Q: Which surface does this minibinder cover on its target, a DUF1330 domain-containing protein from Bacteroidota?

Target sequence: MSYLDVTQQAGARFFGGNTSGPVVMLNLLRFRDTAVFPAGKEPPIPMSGREAYQKYTEATKPFLEAVGSEVIFSGQADHFLIGPEEEVWDLALLVRHPSKEVFLQFAQNEGYLKTLSYRTAALADSRLLPIVPGTES

Starting binder: SGLSEEERKAAERAQIRREAKLLIEWLLFQFRMKGMNTEEQRKAAEEILEEFAKGKLPPEEIRRLLRELKEELQRRMDEYERRKRAQQ

This is the structural model for those sequences.
Amino acid sequence: MSYLDVTQQAGARFFGGNTSGPVVMLNLLRFRDTAVFPAGKEPPIPMSGREAYQKYTEATKPFLEAVGSEVIFSGQADHFLIGPEEEVWDLALLVRHPSKEVFLQFAQNEGYLKTLSYRTAALADSRLLPIVPGTES
Amino acid sequence: SGLSEEERKAAERAQIRREAKLLIEWLLFQFRMKGMNTEEQRKAAEEILEEFAKGKLPPEEIRRLLRELKEELQRRMDEYERRKRAQQ
Repeated sequence: MSYLDVTQQAGARFFGGNTSGPVVMLNLLRFRDTAVFPAGKEPPIPMSGREAYQKYTEATKPFLEAVGSEVIFSGQADHFLIGPEEEVWDLALLVRHPSKEVFLQFAQNEGYLKTLSYRTAALADSRLLPIVPGTES
Repeated sequence: SGLSEEERKAAERAQIRREAKLLIEWLLFQFRMKGMNTEEQRKAAEEILEEFAKGKLPPEEIRRLLRELKEELQRRMDEYERRKRAQQ
């Protein structure tokens, strides 16, 4: 079973909750071998899922910057050291948003929404975990 | 706590409104992603939140609004999915 979109239940819990202040979104991403586009929108030359996600990342960068959000970590991943053996993740990202209100502003921006076809084409599976940033020790 | 009962109740009301406003925004966004017009629902929700802010409505009216929006969204999503299958 793959997880690619926010469910109504999870969205209601997150947006209807009482969290305030900055939010860091942990993304775990697994790419398709070949990106899958809607019929009639295939690129002239097939591209990999990783390549399609790179195009998505490049296209979304100005929208993140416009609201003060930022990719604060990006790294290649593989198997969990502790976790299910069958879960393999290609990329881990941490994206900081000033607030969940700003995150929703970003997510519903019309220009950003036009970039989503690349993300949909790229991903076989994903996890999105909101994290409240800690204070420094 | 160092808060009076009135201050505690006011803080609770403000928190309810804040949570409701963002949840309503998220729900209406889900409608718009399905191509649905949400202006009527948005306007009705704003009126209820304004009356709640003025202290004219009990918290139960906010809960009723949220329940009605969720049910309406579910009905429209079910209809959308039925039409989508009929076109395949």

A: The binder's first helix lies across two helical stretches of the target, roughly Q8 to G16 and K100 to L113, and reaches the loop from G17 to S20. The patch mixes nonpolar residues such as F15 and L104 with polar ones such as N18 and E101. All structures and effects on binding described here are computed, not measured. Each mutation is made in the binder and compared with the template, the best design so far.

Q: What does E19Q do? This first-helix glutamate rests against the target's G16, G17 and N18.

A: The mutant is a better predicted binder and becomes the template. Glutamine keeps those contacts and adds hydrogen bonds to the target's N18 and G17 backbone. Its amide can donate hydrogen bonds as well as accept them, which probably suits this loop better than a carboxylate does.

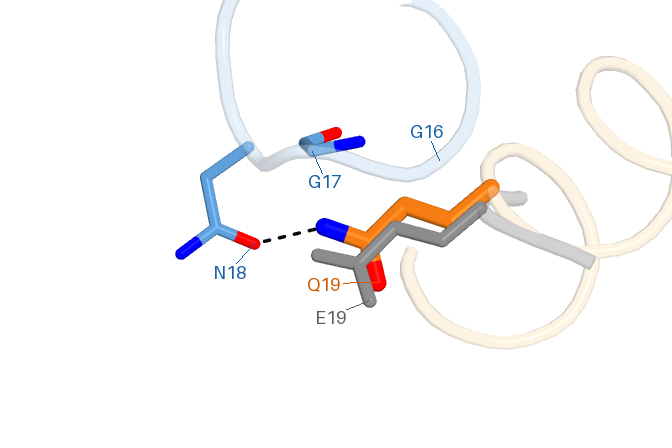
E19Q beside the target's G16, G17 and N18, with the old side chain gray, the new one orange and target residues blue. Each close-up shows one of several predicted models, with close polar atoms joined by dashes; the discussion ignores those that don't recur across predictions.

Q: K70, in the third helix, grazes the target's Q8. How does K70A fare?

A: It gives a poorer predicted binder. Alanine makes no lasting contact with the target, so the longer side chain's reach may matter, though so light a touch is a thin explanation.

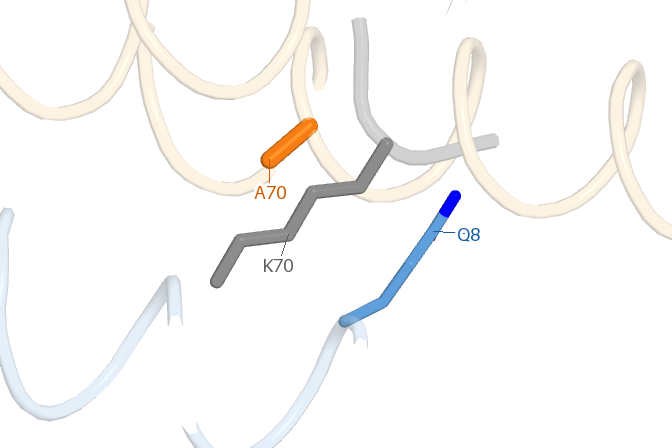
K70A and the target's Q8.

Q: And R18L? This first-helix arginine forms a salt bridge with the target's E101, hydrogen-bonds to its T19 backbone, lies against S20 and sits near the like-charged K100.

A: The result is a poorer predicted binder. Leucine only brushes E101. The binder's K21 picks up the salt bridge and its W26 bonds to the target's Q8 backbone, but its L22 loses the target's L104. Arginine's polar links apparently outweigh any repulsion from K100.

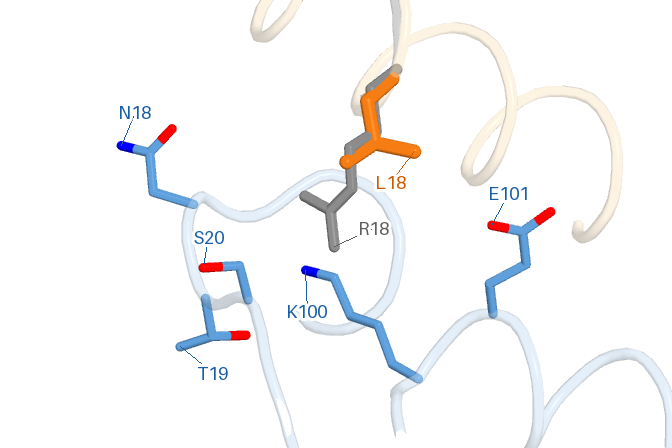
R18L among the target's N18, T19, S20, K100 and E101.

Q: What about R17G, at a neighboring arginine with no stable target contact?

A: Predicted binding is about the same, and the template stays. Glycine makes no contact either. It tends to destabilize helices, but no such cost shows here.

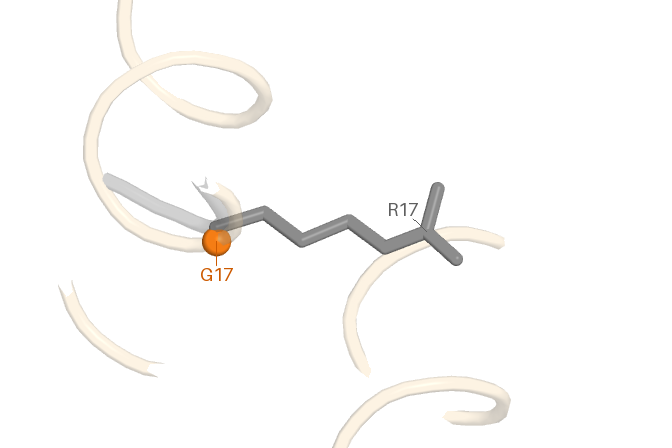
R17G, with no target residue near enough to draw.

Q: L22, in the first helix, nestles among the target's F15, K100, E101 and L104. What happens with L22F?

A: This is a far poorer predicted binder. The mutant cannot be placed reliably on the target, so its contacts are unknown. A plausible reason is that the space fits leucine but not a larger, rigid ring.

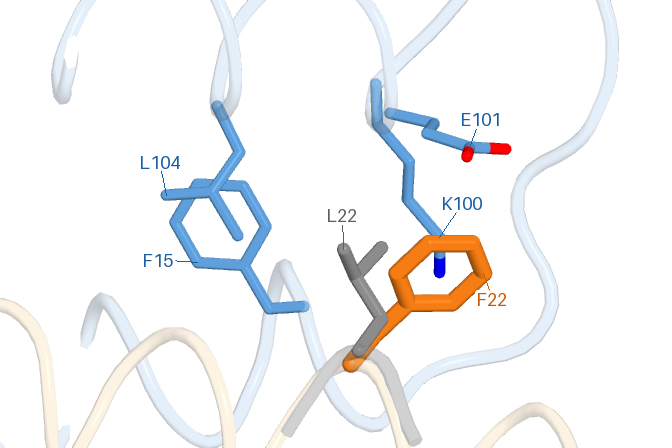
L22F with the target's F15, K100, E101 and L104.

Q: What of Q19N? The template's glutamine touches the target's G16 to N18 and hydrogen-bonds to two of those residues.

A: Little changes in predicted binding, so glutamine remains. The shorter asparagine loses the target's G17 but keeps G16 and the hydrogen bond to N18. An amide that reaches N18 seems sufficient.

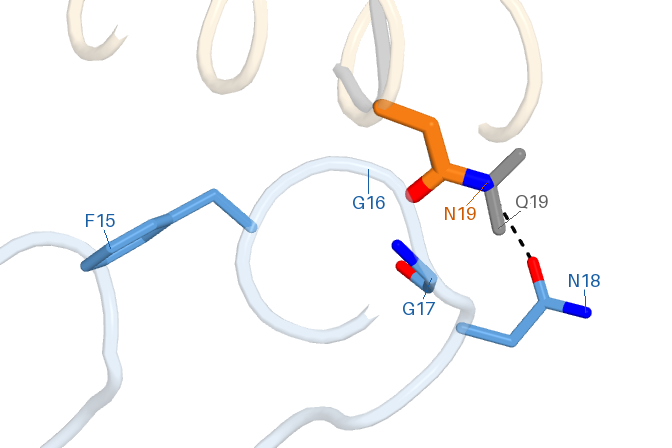
Q19N beside the target's F15, G16, G17 and N18.

Q: How does K70Y compare, replacing the lysine that grazes the target's Q8?

A: It is an equally good predicted binder, near enough, and is not kept. Tyrosine also brushes Q8. Taken with the alanine mutant, this suggests that size matters more than charge here.

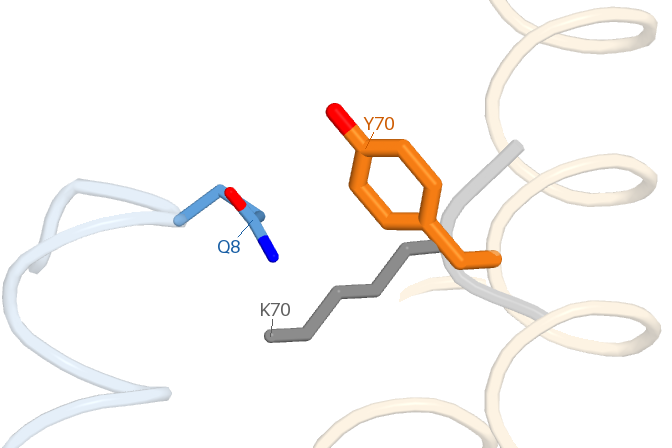
K70Y near the target's Q8.

Q: L73, also in the third helix, leans on the target's Q8. What does L73M do?

A: Predicted binding holds level. Methionine no longer keeps in touch with Q8, so leucine's contact appears dispensable.

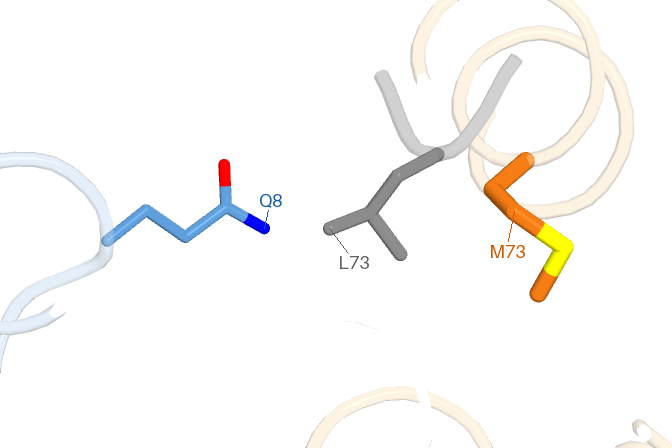
L73M and the target's Q8.

Q: And F29L? This first-helix ring lies against the target's A107, Q108 and L113.

A: That makes a poorer predicted binder. Leucine touches the same residues, but probably covers them less fully. The binder's M33 also loses L113, while its R32 trades its hydrogen bond with the target's Q108 for one to that residue's backbone and a salt bridge with E110.

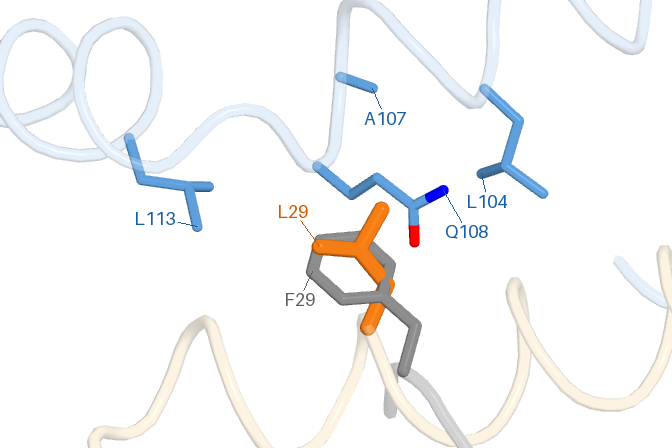
L29 replaces the phenylalanine in F29L, beside the target's L104, A107, Q108 and L113.

Q: In the template, L23 of the first helix rests on the target's A12. What follows from L23I?

A: The mutant is neither a better nor a poorer predicted binder. Isoleucine meets the target's G16 instead, while the binder's Q19 no longer lies against G17 and its M33 leaves L113. The exact shape at position 23 seems unimportant.

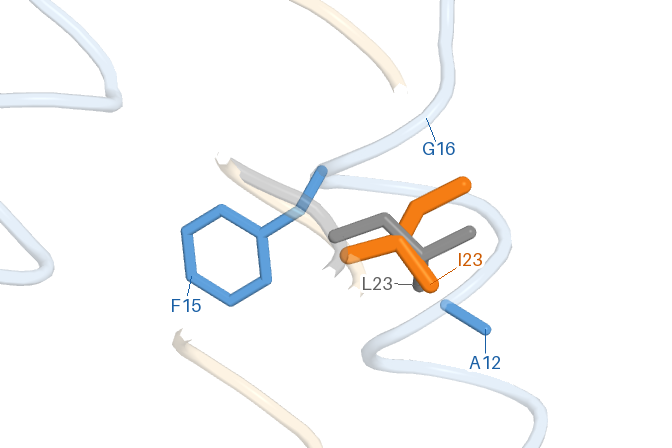
L23I with the target's A12, F15 and G16.

Q: What about W26T? Midway along the first helix, this tryptophan contacts the target's V6, G11, F15 and L104.

A: A far poorer predicted binder results, with no dependable model of how it docks. Threonine is presumably much too small to replace a broad ring that spans both target stretches.

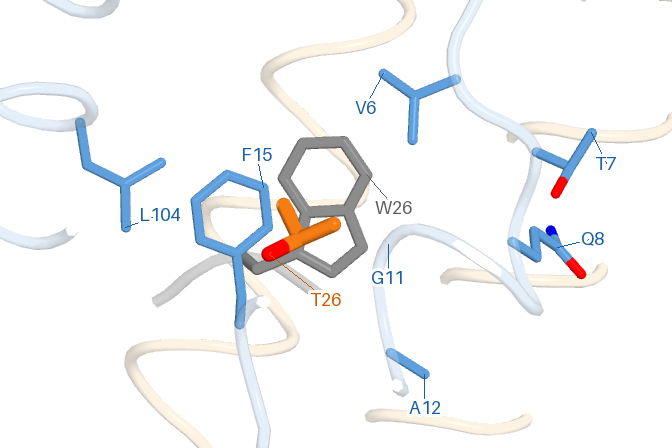
W26T amid the target's V6, T7, Q8, G11, A12, F15 and L104.

Q: M36 sits in a binder loop without a lasting target contact. How does M36E fare?

A: Predicted binding is essentially unchanged. Glutamate stays clear of the target too, which likely explains why the added charge is tolerated.

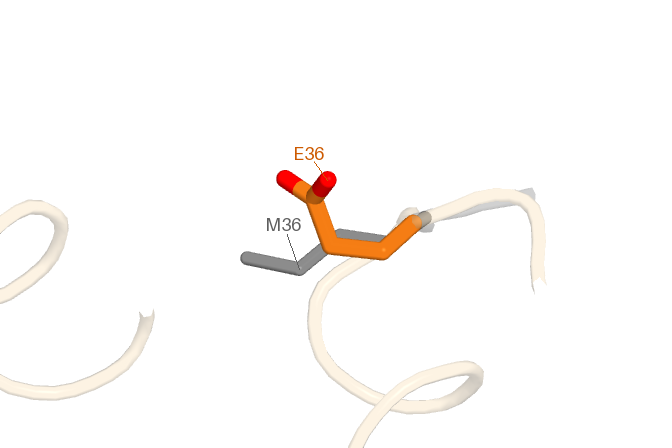
M36E, with no target residue close enough to show.

Q: What does F29S do to the position that covers the target's A107, Q108 and L113?

A: It yields a far poorer predicted binder. Serine merely skims the target's L104 and Q108, and the binder's M33 loses L113. A small polar side chain probably leaves this largely nonpolar patch uncovered.

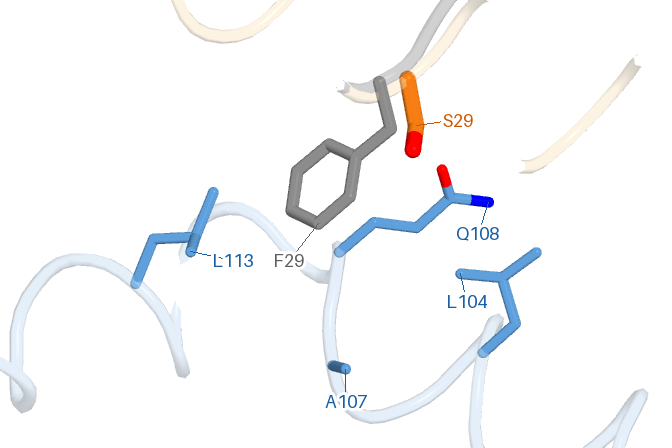
F29S opposite the target's L104, A107, Q108 and L113.

Q: R32, in the first helix, hydrogen-bonds to the target's Q108. And with R32I?

A: The mutant roughly ties the template as a predicted binder. Isoleucine makes no regular contact. The binder's W26 gains the target's A12 and a hydrogen bond to the Q8 backbone, and F29 gains L104, while L22 loses L104 and M33 loses L113. Either these shifts balance out or the arginine's bond contributes little.

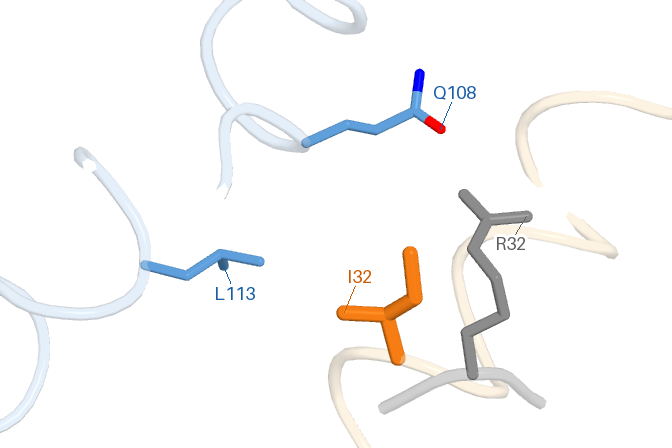
R32I near the target's Q108 and L113.

Q: What about L23R, putting a charge where leucine meets the target's A12?

A: There is no real difference in predicted binding. Arginine, like isoleucine, lies against the target's G16. The position is probably open enough for a charged tip to reach water.

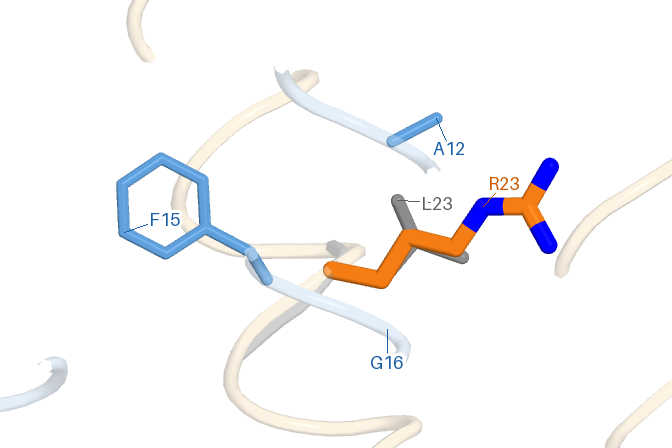
L23R beside the target's A12, F15 and G16.

Q: F29Y adds a hydroxyl to the ring touching the target's A107, Q108 and L113. What is the effect?

A: The mutant is a poorer predicted binder. Tyrosine gains the target's L104 and a hydrogen bond to the A107 backbone, but gives up L113, and the binder's Q19 loses its bond to the G17 backbone. Accommodating the hydroxyl may shift the ring unfavorably.

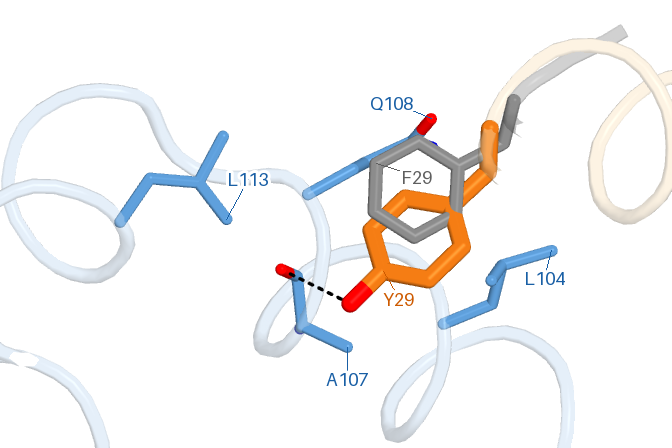
F29Y with the target's L104, A107, Q108 and L113.

Q: And F29M, in place of that same ring on the target's A107, Q108 and L113?

A: Methionine makes for a poorer predicted binder. It touches the target's L104 and Q108 but neither A107 nor L113. Across these substitutions, the likeliest reading is that the patch prefers a flat, wholly nonpolar ring.

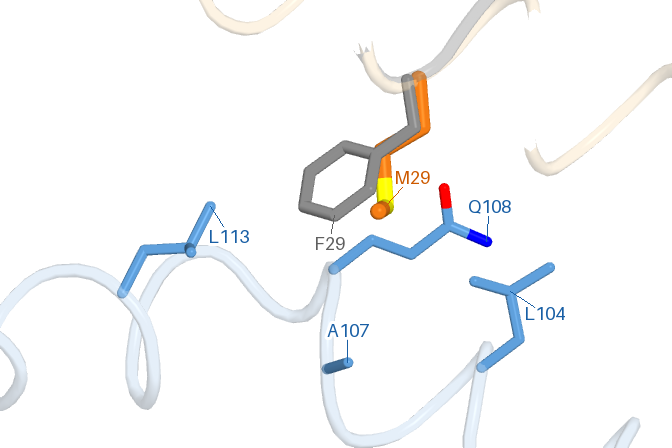
F29M against the target's L104, A107, Q108 and L113.

Q: Q30, in the first helix, has no consistent contact with the target. What does Q30Y do?

A: It produces a better predicted binder and becomes the template. Tyrosine settles against the target's Q8, as does the binder's F31. The binder's W26 adds the target's A12 and a hydrogen bond to the Q8 backbone, while R32 loses its bond to Q108. The ring probably helps by extending the covered surface.

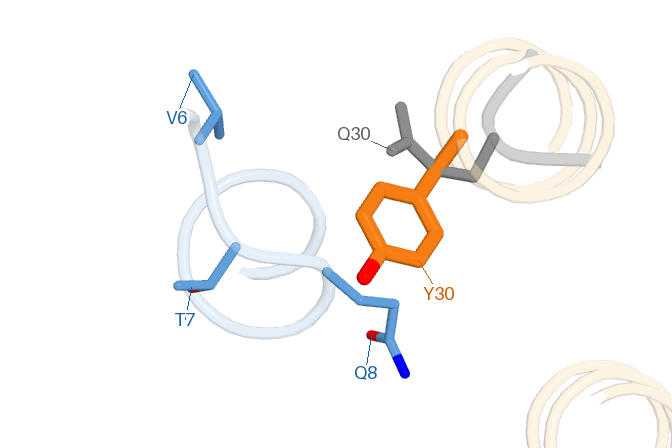
Q30Y next to the target's V6, T7 and Q8.

Q: Which design is best overall?

A: The one carrying E19Q/Q30Y, a far better predicted binder than the start, with a confidently modelled interface.

Final sequence: SGLSEEERKAAERAQIRRQAKLLIEWLLFYFRMKGMNTEEQRKAAEEILEEFAKGKLPPEEIRRLLRELKEELQRRMDEYERRKRAQQ

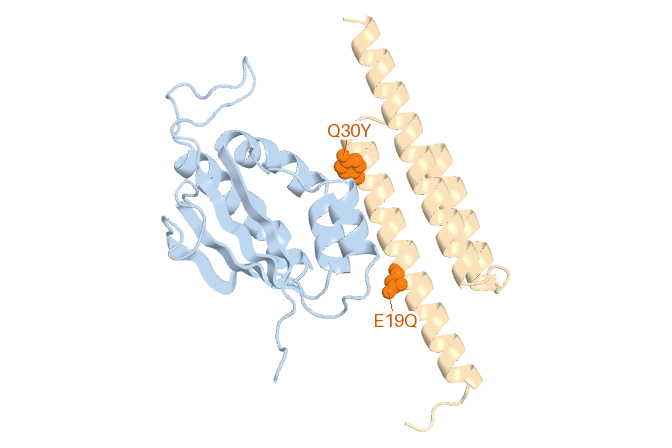
The whole final complex, with the target pale blue, the binder pale orange and the side chains that differ from the start as orange spheres.

Q: What does this target want from a binder?

A: The predictions favor a helix with three nonpolar anchors: leucine at 22 and tryptophan at 26 around the target's F15 and L104, and phenylalanine at 29 against its Q108 and L113. Around these, they favor arginine at 18 for the target's E101, an amide at 19 for its N18, and tyrosine at 30 and a large side chain at 70 near its Q8. Binder positions 17, 23, 32, 36 and 73 tolerate the substitutions tried. The predictions argue against a bulky ring at 22, a small residue at 26 or 70, leucine at 18, a return to glutamate at 19, and shrinking or adding polarity to the ring at 29.